Antibody side chains at a transposase loop

An asparagine in a short loop between helices sits at the centre of this site on a transposase from Gammaproteobacteria. The binder is an antibody Fv. All structures and outcomes here are model predictions, and none comes from an experiment.

Target: MQERKTYTREFKQRAASMVLDDNCSVLDVCASMQVGPTALRRWVDQVRKERQKGQPVPGTKAISEEQRELQQLRAKIKRLETEAEILKKATALLMSDPDRFS

Starting design: VH: EVQLVQSGAEVKKPGASVKVSCKASGYSLDDYSIHWVRQAPGQGLEWIGYINLYLDESTYRRKFQGRVTMTADTSTSTVYMELSSLRSEDTAVYYCARQSAGVSLGGFGYWGQGTLVTVSS VL: DVQVTQSPSSLSASVGDRVTITCRSSQSVISYFGNYLLSWYLHKPGKAPQLLIYEASKRASGVPDRFSGSGSGTDFTLTISSLQPEDFATYYCQQSYGKSATFGQGTKVEIK

This is the structural model for those sequences.
């Protein structure tokens, strides 16, 4: 019986954000994070819908300069957090592979 | 086999617009962004922007904002780049390009043959 | 925007020479997956650019092993170990971090 993988909400949001915010291909994210493309596309759709729910109704005023800056800072924070996790995993792999230091 | 085939050369006057096509075959346009790159005579390669059909978004280099529009027709597997308000410095060869499969962002392994756009009075 | 600067702007060399071209980015271009998003291209007049190296050090399919890339952080190098007649061309580095791309100004490799 195959073991079904479960993912935290934060992991799903991080994977989807690589596609949405950084123009990473679905195929590359799938290979690097060991997730299926159908699951990742579903998470991308879900995150897009969640971001749209938090936006003004069509026909409302444009986002203020402060709100725009806040969105940019949140995106930057998310990228930095993802980079730290990737570096942490890469460091763990280097420590577990003795041939990489020879 | 992935191929990108572009429309033929164009001669335009200053102030006109040009629309260059890039027909893709061997893959689905939804799987990879199409980038546009140009080279003016005696100059280096210059990135213009991309269109991502999966996300329904485009990104343009700031220098081209307001003058460039990228669109696509999925029924013909064709991407278009339209550059308006042409100037003589827009004379260049325009390329469409796509990332190689399994290669990280920005590794453009597939290129169109190029389209010469000449802007002269 | 991330800027990239190539050096030298041009060089003259003979067949068999070892050629080294450098590229410096204005900031780190490391991907979410721990790879440097730095590519090298060969470009000849009348032809489309050809990808040589991606992720700083990986050769693209069909590229001869005389081409190699190295570097980390912000400093990157393309090396041609033994220059061949078909290698006289202009070479470009390119960063592709985030949603943008930037090419270096190019390095013209000319026959001596």
């Amino acid at each position: 019986m195959q073991e079904r993988k479960t993912y935290t909400r934060e992991f799903k949001q991080r994977a989807a954000s690589m596609v949405l915010d950084d123009n990473c291909s679905v195929l590359d994210v799938c290979a690097s994070m060991q997730v299926g493309p159908t699951a990742l596309r579903r998470w991308v759709d879900q995150v897009r819908k969640e971001r749209q729910k938090g936006q003004p109704v069509p026909g409302t005023k444009a986002i203020s300069e402060e709100q725009r800056e806040l969105q940019q800072l949140r995106a930057k924070i998310k990228r930095l957090e993802t980079e730290a996790e990737i570096l942490k995993k890469a460091t763990a792999l280097l420590m577990s592979d003795p041939d990489r230091f020879s | 086999e992935v191929q990108l085939v572009q429309s033929g050369a164009e001669v335009k006057k200053p102030g006109a617009s040009v629309k260059v096509s890039c027909k893709a075959s061997g893959y689905s346009l939804d799987d990879y962004s199409i980038h546009w790159v140009r080279q003016a005579p005696g100059q280096g390669l210059e990135w213009i922007g991309y269109i991502n059909l999966y996300l329904d978004e485009s990104t343009y280099r700031r220098k081209f904002q307001g003058r460039v529009t990228m669109t696509a027709d999925t029924s013909t597997s064709t991407v278009y780049m339209e550059l308006s308000s042409l100037r003589s410095e827009d004379t260049a060869v325009y390329y469409c390009a796509r990332q190689s499969a399994g290669v990280s962002l920005g590794g453009f392994g597939y290129w169109g043959q190029g389209t010469l756009v000449t802007v002269s009075s | 925007d991330v800027q990239v600067t190539q050096s030298p702007s041009s060089l003259s060399a003979s067949v068999g020479d070892r050629v080294t071209i450098t590229c410096r980015s204005s900031q780190s271009v490391i991907s979410y997956f721990g790879n440097y998003l730095l590519s090298w291209y060969l470009h000849k007049p009348g032809k489309a650019p050809q990808l040589l190296i991606y992720e700083a050090s990986k050769r693209a399919s069909g590229v001869p092993d005389r081409f190699s890339g190295s570097g980390s952080g912000t400093d990157f190098t393309l090396t041609i170990s033994s220059l061949q007649p078909e290698d006289f061309a202009t070479y470009y580095c390119q960063q592709s971090y985030g949603k943008s791309a930037t090419f270096g100004q190019g390095t013209k490799v000319e026959i001596k």

HC and LC mark the binder's heavy and light chains, each numbered sequentially. Each mutant is built on and compared with the baseline, the best design so far.

1. What does HC G102D do in CDR-H3? Predicted binding is far weaker, and the swap is dropped. The glycine grazes target D28, whereas the mutant cannot be placed reliably. Aspartate probably crowds this spot and brings like charges together.

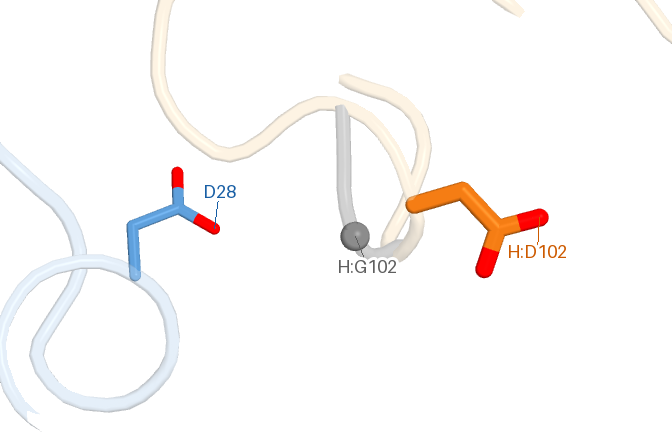
HC G102D is overlaid on the earlier pose, with the old residue gray, the new side chain orange and target D28 blue. The close-ups each come from a single predicted structure, whose polar contacts are dashed; a bond that most other predictions lack is treated as absent in the text.

2. How does LC Y32E, in CDR-L1, fare? It ties with the baseline in silico and is not kept. Tyrosine rests against target M18 and D22, while glutamate meets target K78 instead, perhaps an even trade.

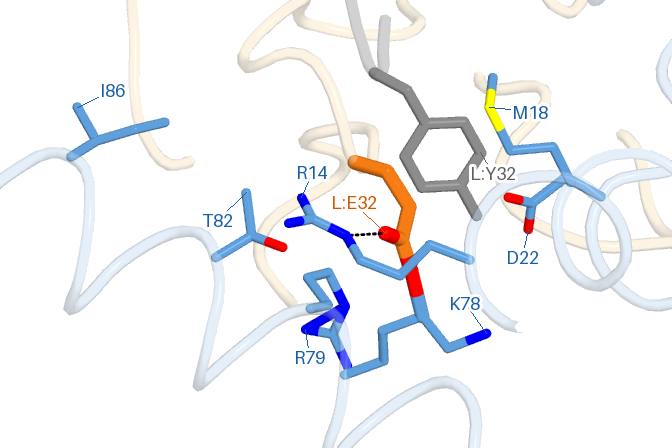
LC Y32E appears with target R14, M18, D22, K78, R79, T82 and I86.

3. Does enlarging a CDR-L1 ring with LC F33W matter? Predicted binding is about the same, so phenylalanine stays. Tryptophan keeps target M18 and exchanges target S32 for M33. HC D31 gains a salt bridge to target R41 and LC Y32 a hydrogen bond to target R14, without net benefit.

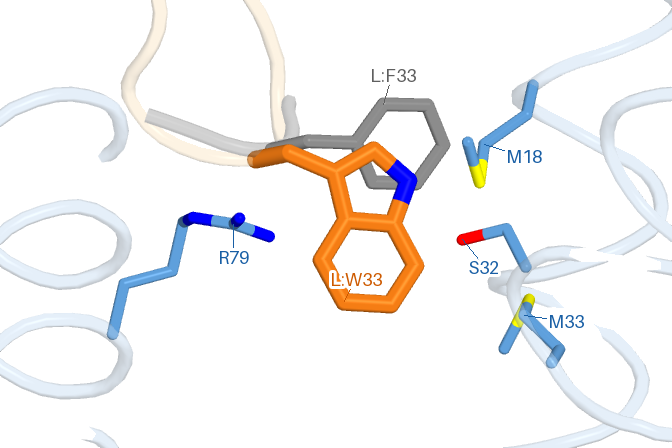
LC F33W is overlaid on the new pose with target M18, S32, M33 and R79.

4. What follows from trimming CDR-H3 with HC L105A? The mutant outperforms in silico and becomes the baseline. Leucine lies against target N23, while alanine only brushes target D22 and N23. Less contact does not itself explain the gain, though a smaller side chain may ease crowding beside the loop.

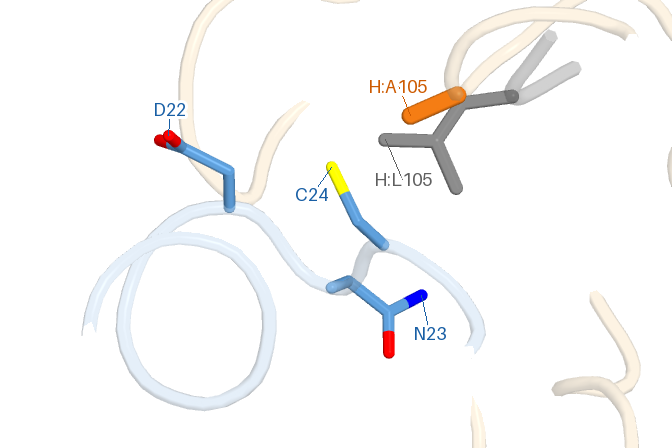
HC L105A is shown with target D22, N23 and C24.

5. What about HC G106K, next along CDR-H3? Predicted binding is far stronger, and the swap joins the baseline. Glycine has no lasting contact, but lysine hydrogen-bonds to the backbone of target D22. The binder repositions, bringing HC V103 against target C24, D28 and S32. A long, positive hydrogen-bond donor plausibly suits this acidic loop.

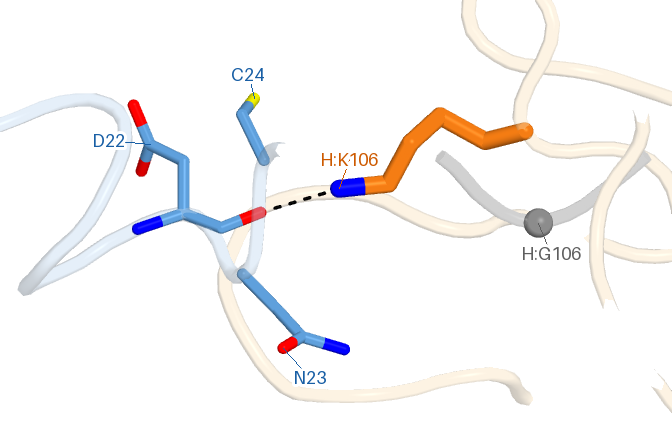
HC G106K is overlaid on the new pose with target D22, N23 and C24.

6. How does HC K106I compare at the same position? It underperforms by a wide margin in silico, so lysine remains. Isoleucine loses the bond to target D22, the pose changes, and HC V103 leaves target C24, D28 and S32. New contacts, including a bond from HC Q99 to the target N23 backbone, do not compensate. Lysine's amine seems to matter more than bulk.

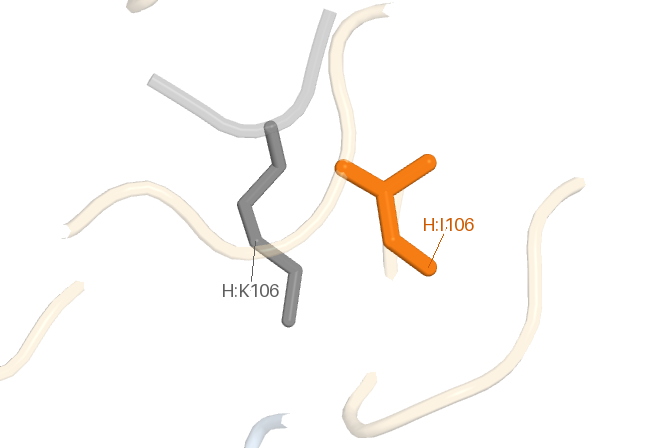
HC K106I is shown with the old binder overlaid on the new pose.

7. What is the effect of LC G98H in CDR-L3? Predicted binding holds level, and the baseline stands. Glycine skims target D21, D22 and N23, while histidine hydrogen-bonds to target D22. The accompanying shift in pose may offset that bond.

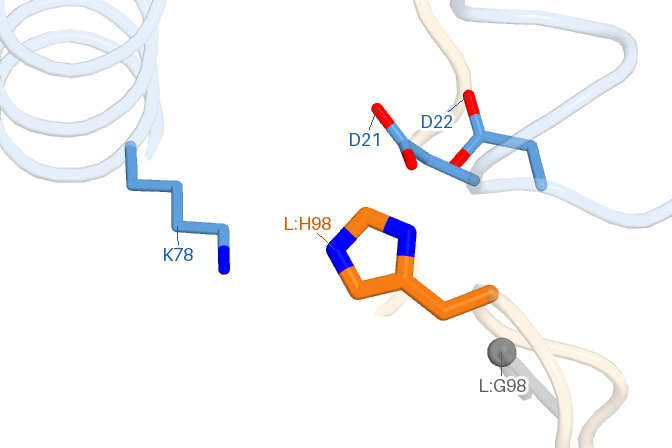
LC G98H appears with target D21, D22 and K78.

8. What happens with HC L55Y in CDR-H2? Predicted binding is much weaker, and leucine is retained. Leucine nestles against target V19, L20 and R48, with a backbone hydrogen bond to that arginine. The mutant has no trustworthy placement, so the cause is inferred: tyrosine is probably too large for this mostly hydrophobic patch.

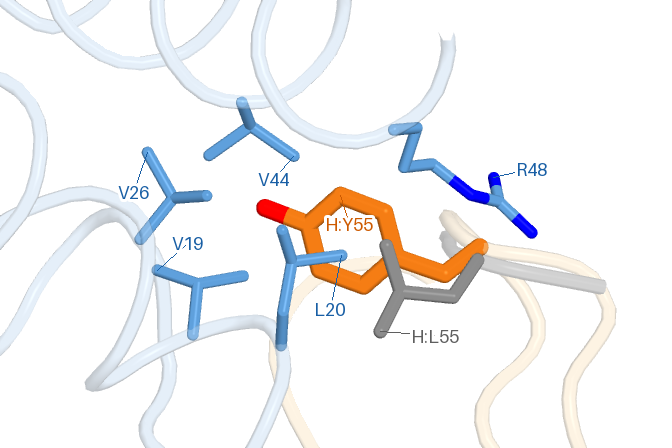
HC L55Y is overlaid on the earlier pose with target V19, L20, V26, V44 and R48.

9. Where does HC Y50N, also in CDR-H2, rank? It matches the baseline in silico and is set aside. Ring contact with target N23 gives way to a hydrogen bond. As the binder shifts, HC Q99 bonds to the target N23 backbone and HC V103 reaches target M18. Either arrangement appears acceptable.

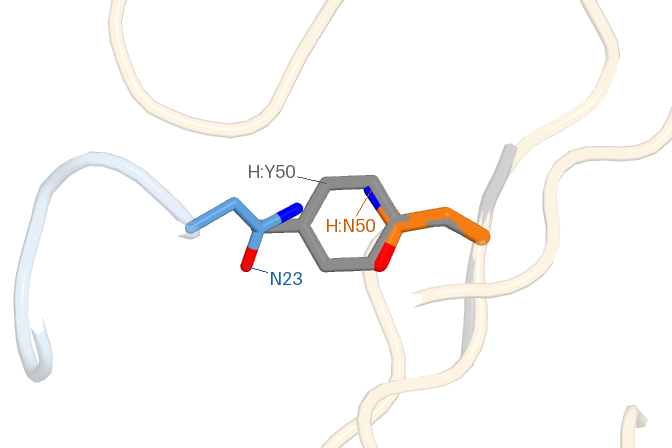
HC Y50N is overlaid on the new pose with target N23.

10. What does HC S100L do in CDR-H3? Predicted binding is stronger, making this mutant the baseline. Serine and leucine both make only glancing contact with target D28, but the pose adjusts and HC K106 gains a hydrogen bond to the target N23 backbone. The benefit looks indirect, perhaps through the shape of CDR-H3.

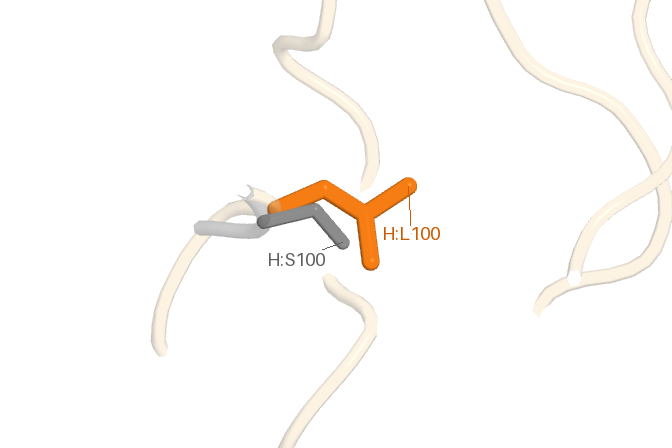
HC S100L is seen in close-up.

11. Does adding a charge to CDR-L1 with LC Y36D matter? Predicted binding is essentially unchanged, and the swap is left out. Neither residue engages the target consistently, which probably explains the tolerance.

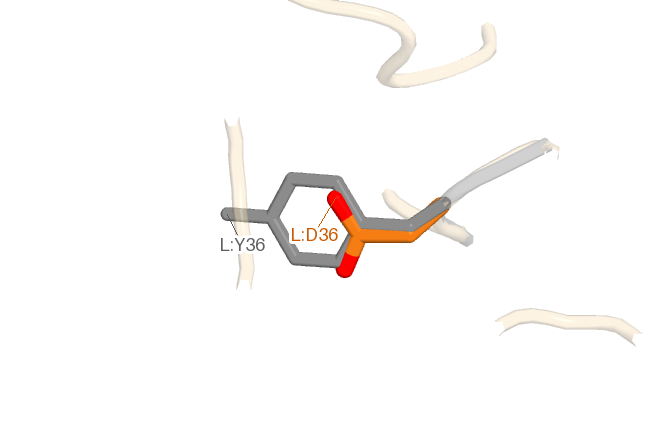
LC Y36D is shown with the old binder overlaid on the new pose.

12. How does LC Y32H perform in CDR-L1? It draws level in silico, so the baseline holds. In this baseline, tyrosine lies against target R14 and M18 and hydrogen-bonds to the arginine. Histidine keeps target M18, meets K78 and bonds to D22, while HC D31 adds a backbone hydrogen bond to target S25. Gains and losses apparently balance.

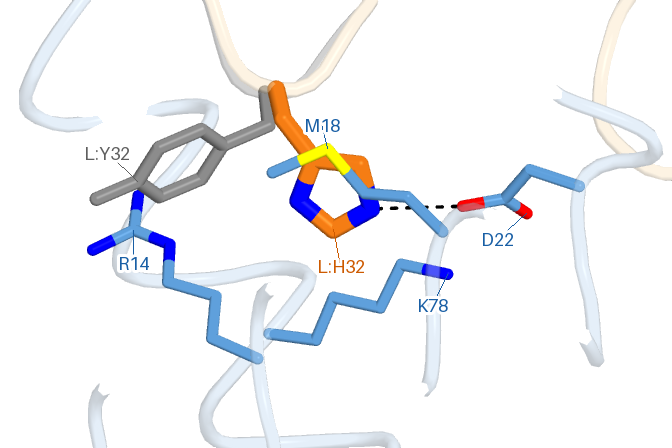
LC Y32H is overlaid on the new pose with target R14, M18, D22 and K78.

13. What if LC Y32F removes just the hydroxyl? Predicted binding is similar, and tyrosine stays. Phenylalanine still leans on target R14 but loses the hydrogen bond and the target M18 contact, suggesting that neither is essential.

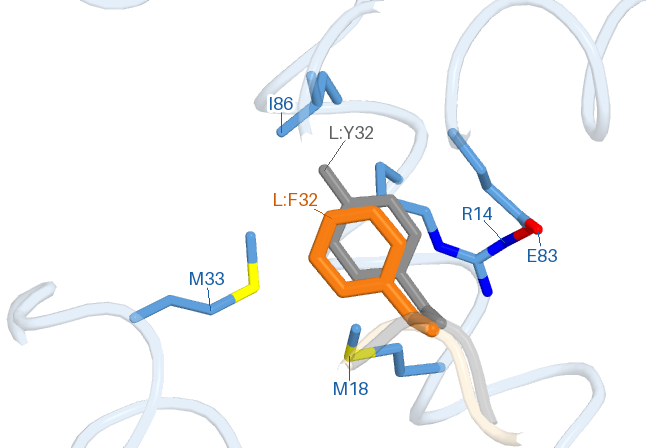
LC Y32F is overlaid on the new pose with target R14, M18, M33, E83 and I86.

14. What comes of LC A101Y in CDR-L3? The mutant is on a par with the baseline in silico and is not adopted. Alanine has no stable contact, whereas tyrosine hydrogen-bonds to target N23, and LC Y32 picks up target I86. The contacts do not explain why nothing is gained.

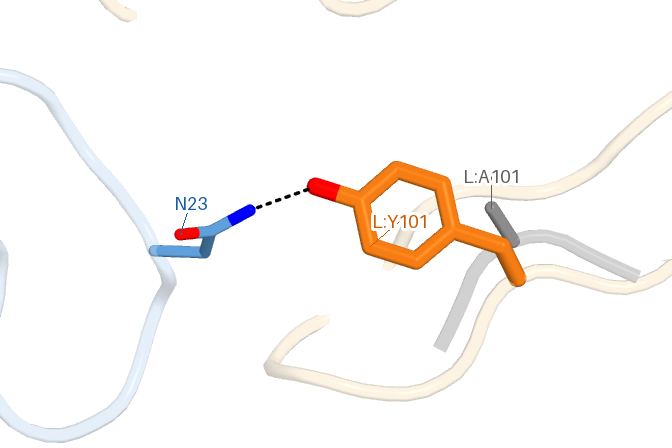
LC A101Y is overlaid on the new pose with target N23.

15. How does a small amide, LC Y32N, fare in CDR-L1? Predicted binding hardly moves, leaving the baseline in place. Like histidine, asparagine gives up target R14, touches M18 and K78, and bonds to D22. LC S28 also bonds to target E83, and LC Y97 meets target R79. The exchange again seems even.

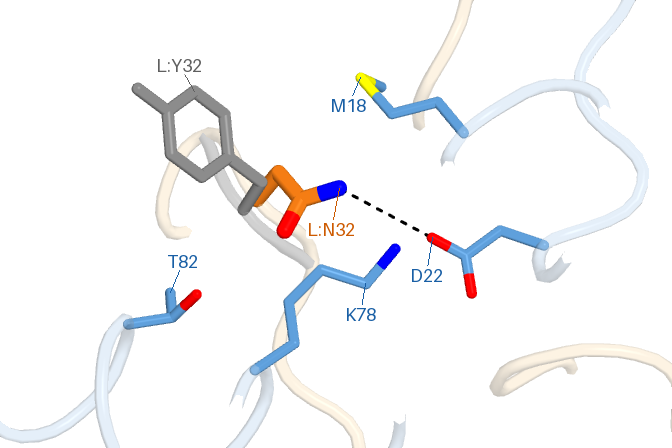
LC Y32N is overlaid on the new pose with target M18, D22, K78 and T82.

16. What does HC S33E do in CDR-H1? It underperforms in silico, and serine is kept. Serine hydrogen-bonds to target N23, while glutamate merely presses against it. The binder moves and HC E57 loses its salt bridge with target R48, although HC Y50 bonds to target N23 and HC V103 reaches target V29. Glutamate may be too long, or unfavorably charged, for this acidic loop.

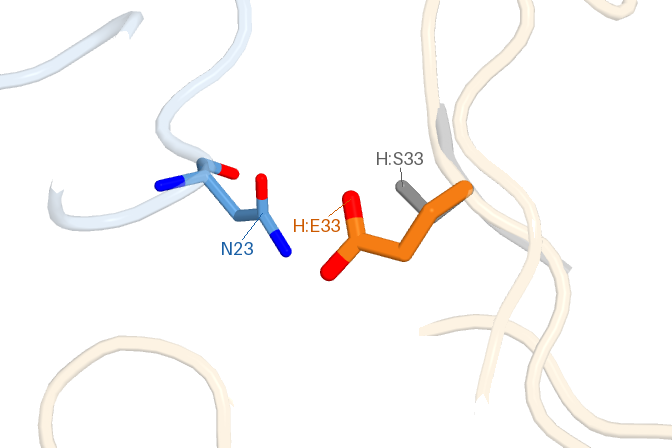
HC S33E is overlaid on the new pose with target N23.

The best design carries HC S100L + L105A + G106K. Its predicted binding is far stronger than that of the start, and its interface is modelled with confidence.

Final design: VH: EVQLVQSGAEVKKPGASVKVSCKASGYSLDDYSIHWVRQAPGQGLEWIGYINLYLDESTYRRKFQGRVTMTADTSTSTVYMELSSLRSEDTAVYYCARQLAGVSAKGFGYWGQGTLVTVSS VL: DVQVTQSPSSLSASVGDRVTITCRSSQSVISYFGNYLLSWYLHKPGKAPQLLIYEASKRASGVPDRFSGSGSGTDFTLTISSLQPEDFATYYCQQSYGKSATFGQGTKVEIK

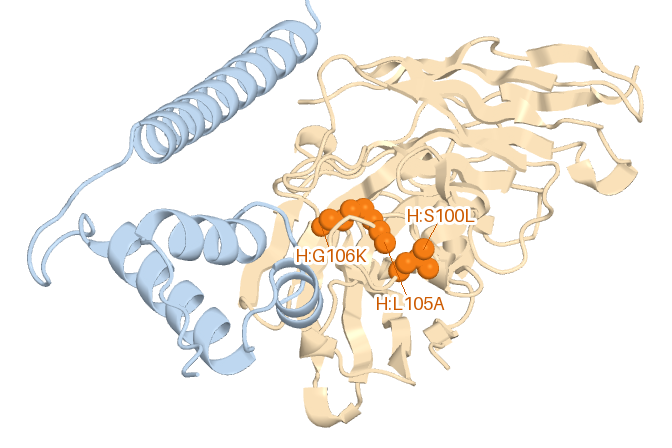
The final complex shows the target in pale blue, the binder in pale orange and the side chains of HC S100L + L105A + G106K as orange spheres.

The predictions favor a binder that surrounds target N23 with hydrogen bonds, from the small polar HC S33 and N52 and from HC K106, whose long, positive side chain suits the backbone of target D22 and N23. In CDR-H3 they also favor alanine at HC 105, leucine at HC 100 and glycine at HC 102, which makes a backbone hydrogen bond with target D28.

Hydrophobic contacts flank this centre. HC Y54 and L55 cover the patch around target V19, HC V103 lies over target C24, D28 and S32, and LC F33 meets target M18, S32 and M33. HC E57 adds a salt bridge to target R48. HC 50 and every LC position tested tolerate the swaps tried, so an extra hydrogen bond alone is no promise of stronger predicted binding. The predictions argue against aspartate at HC 102, glutamate at HC 33, a bulky tyrosine at HC 55, and a side chain unable to donate a hydrogen bond at HC 106.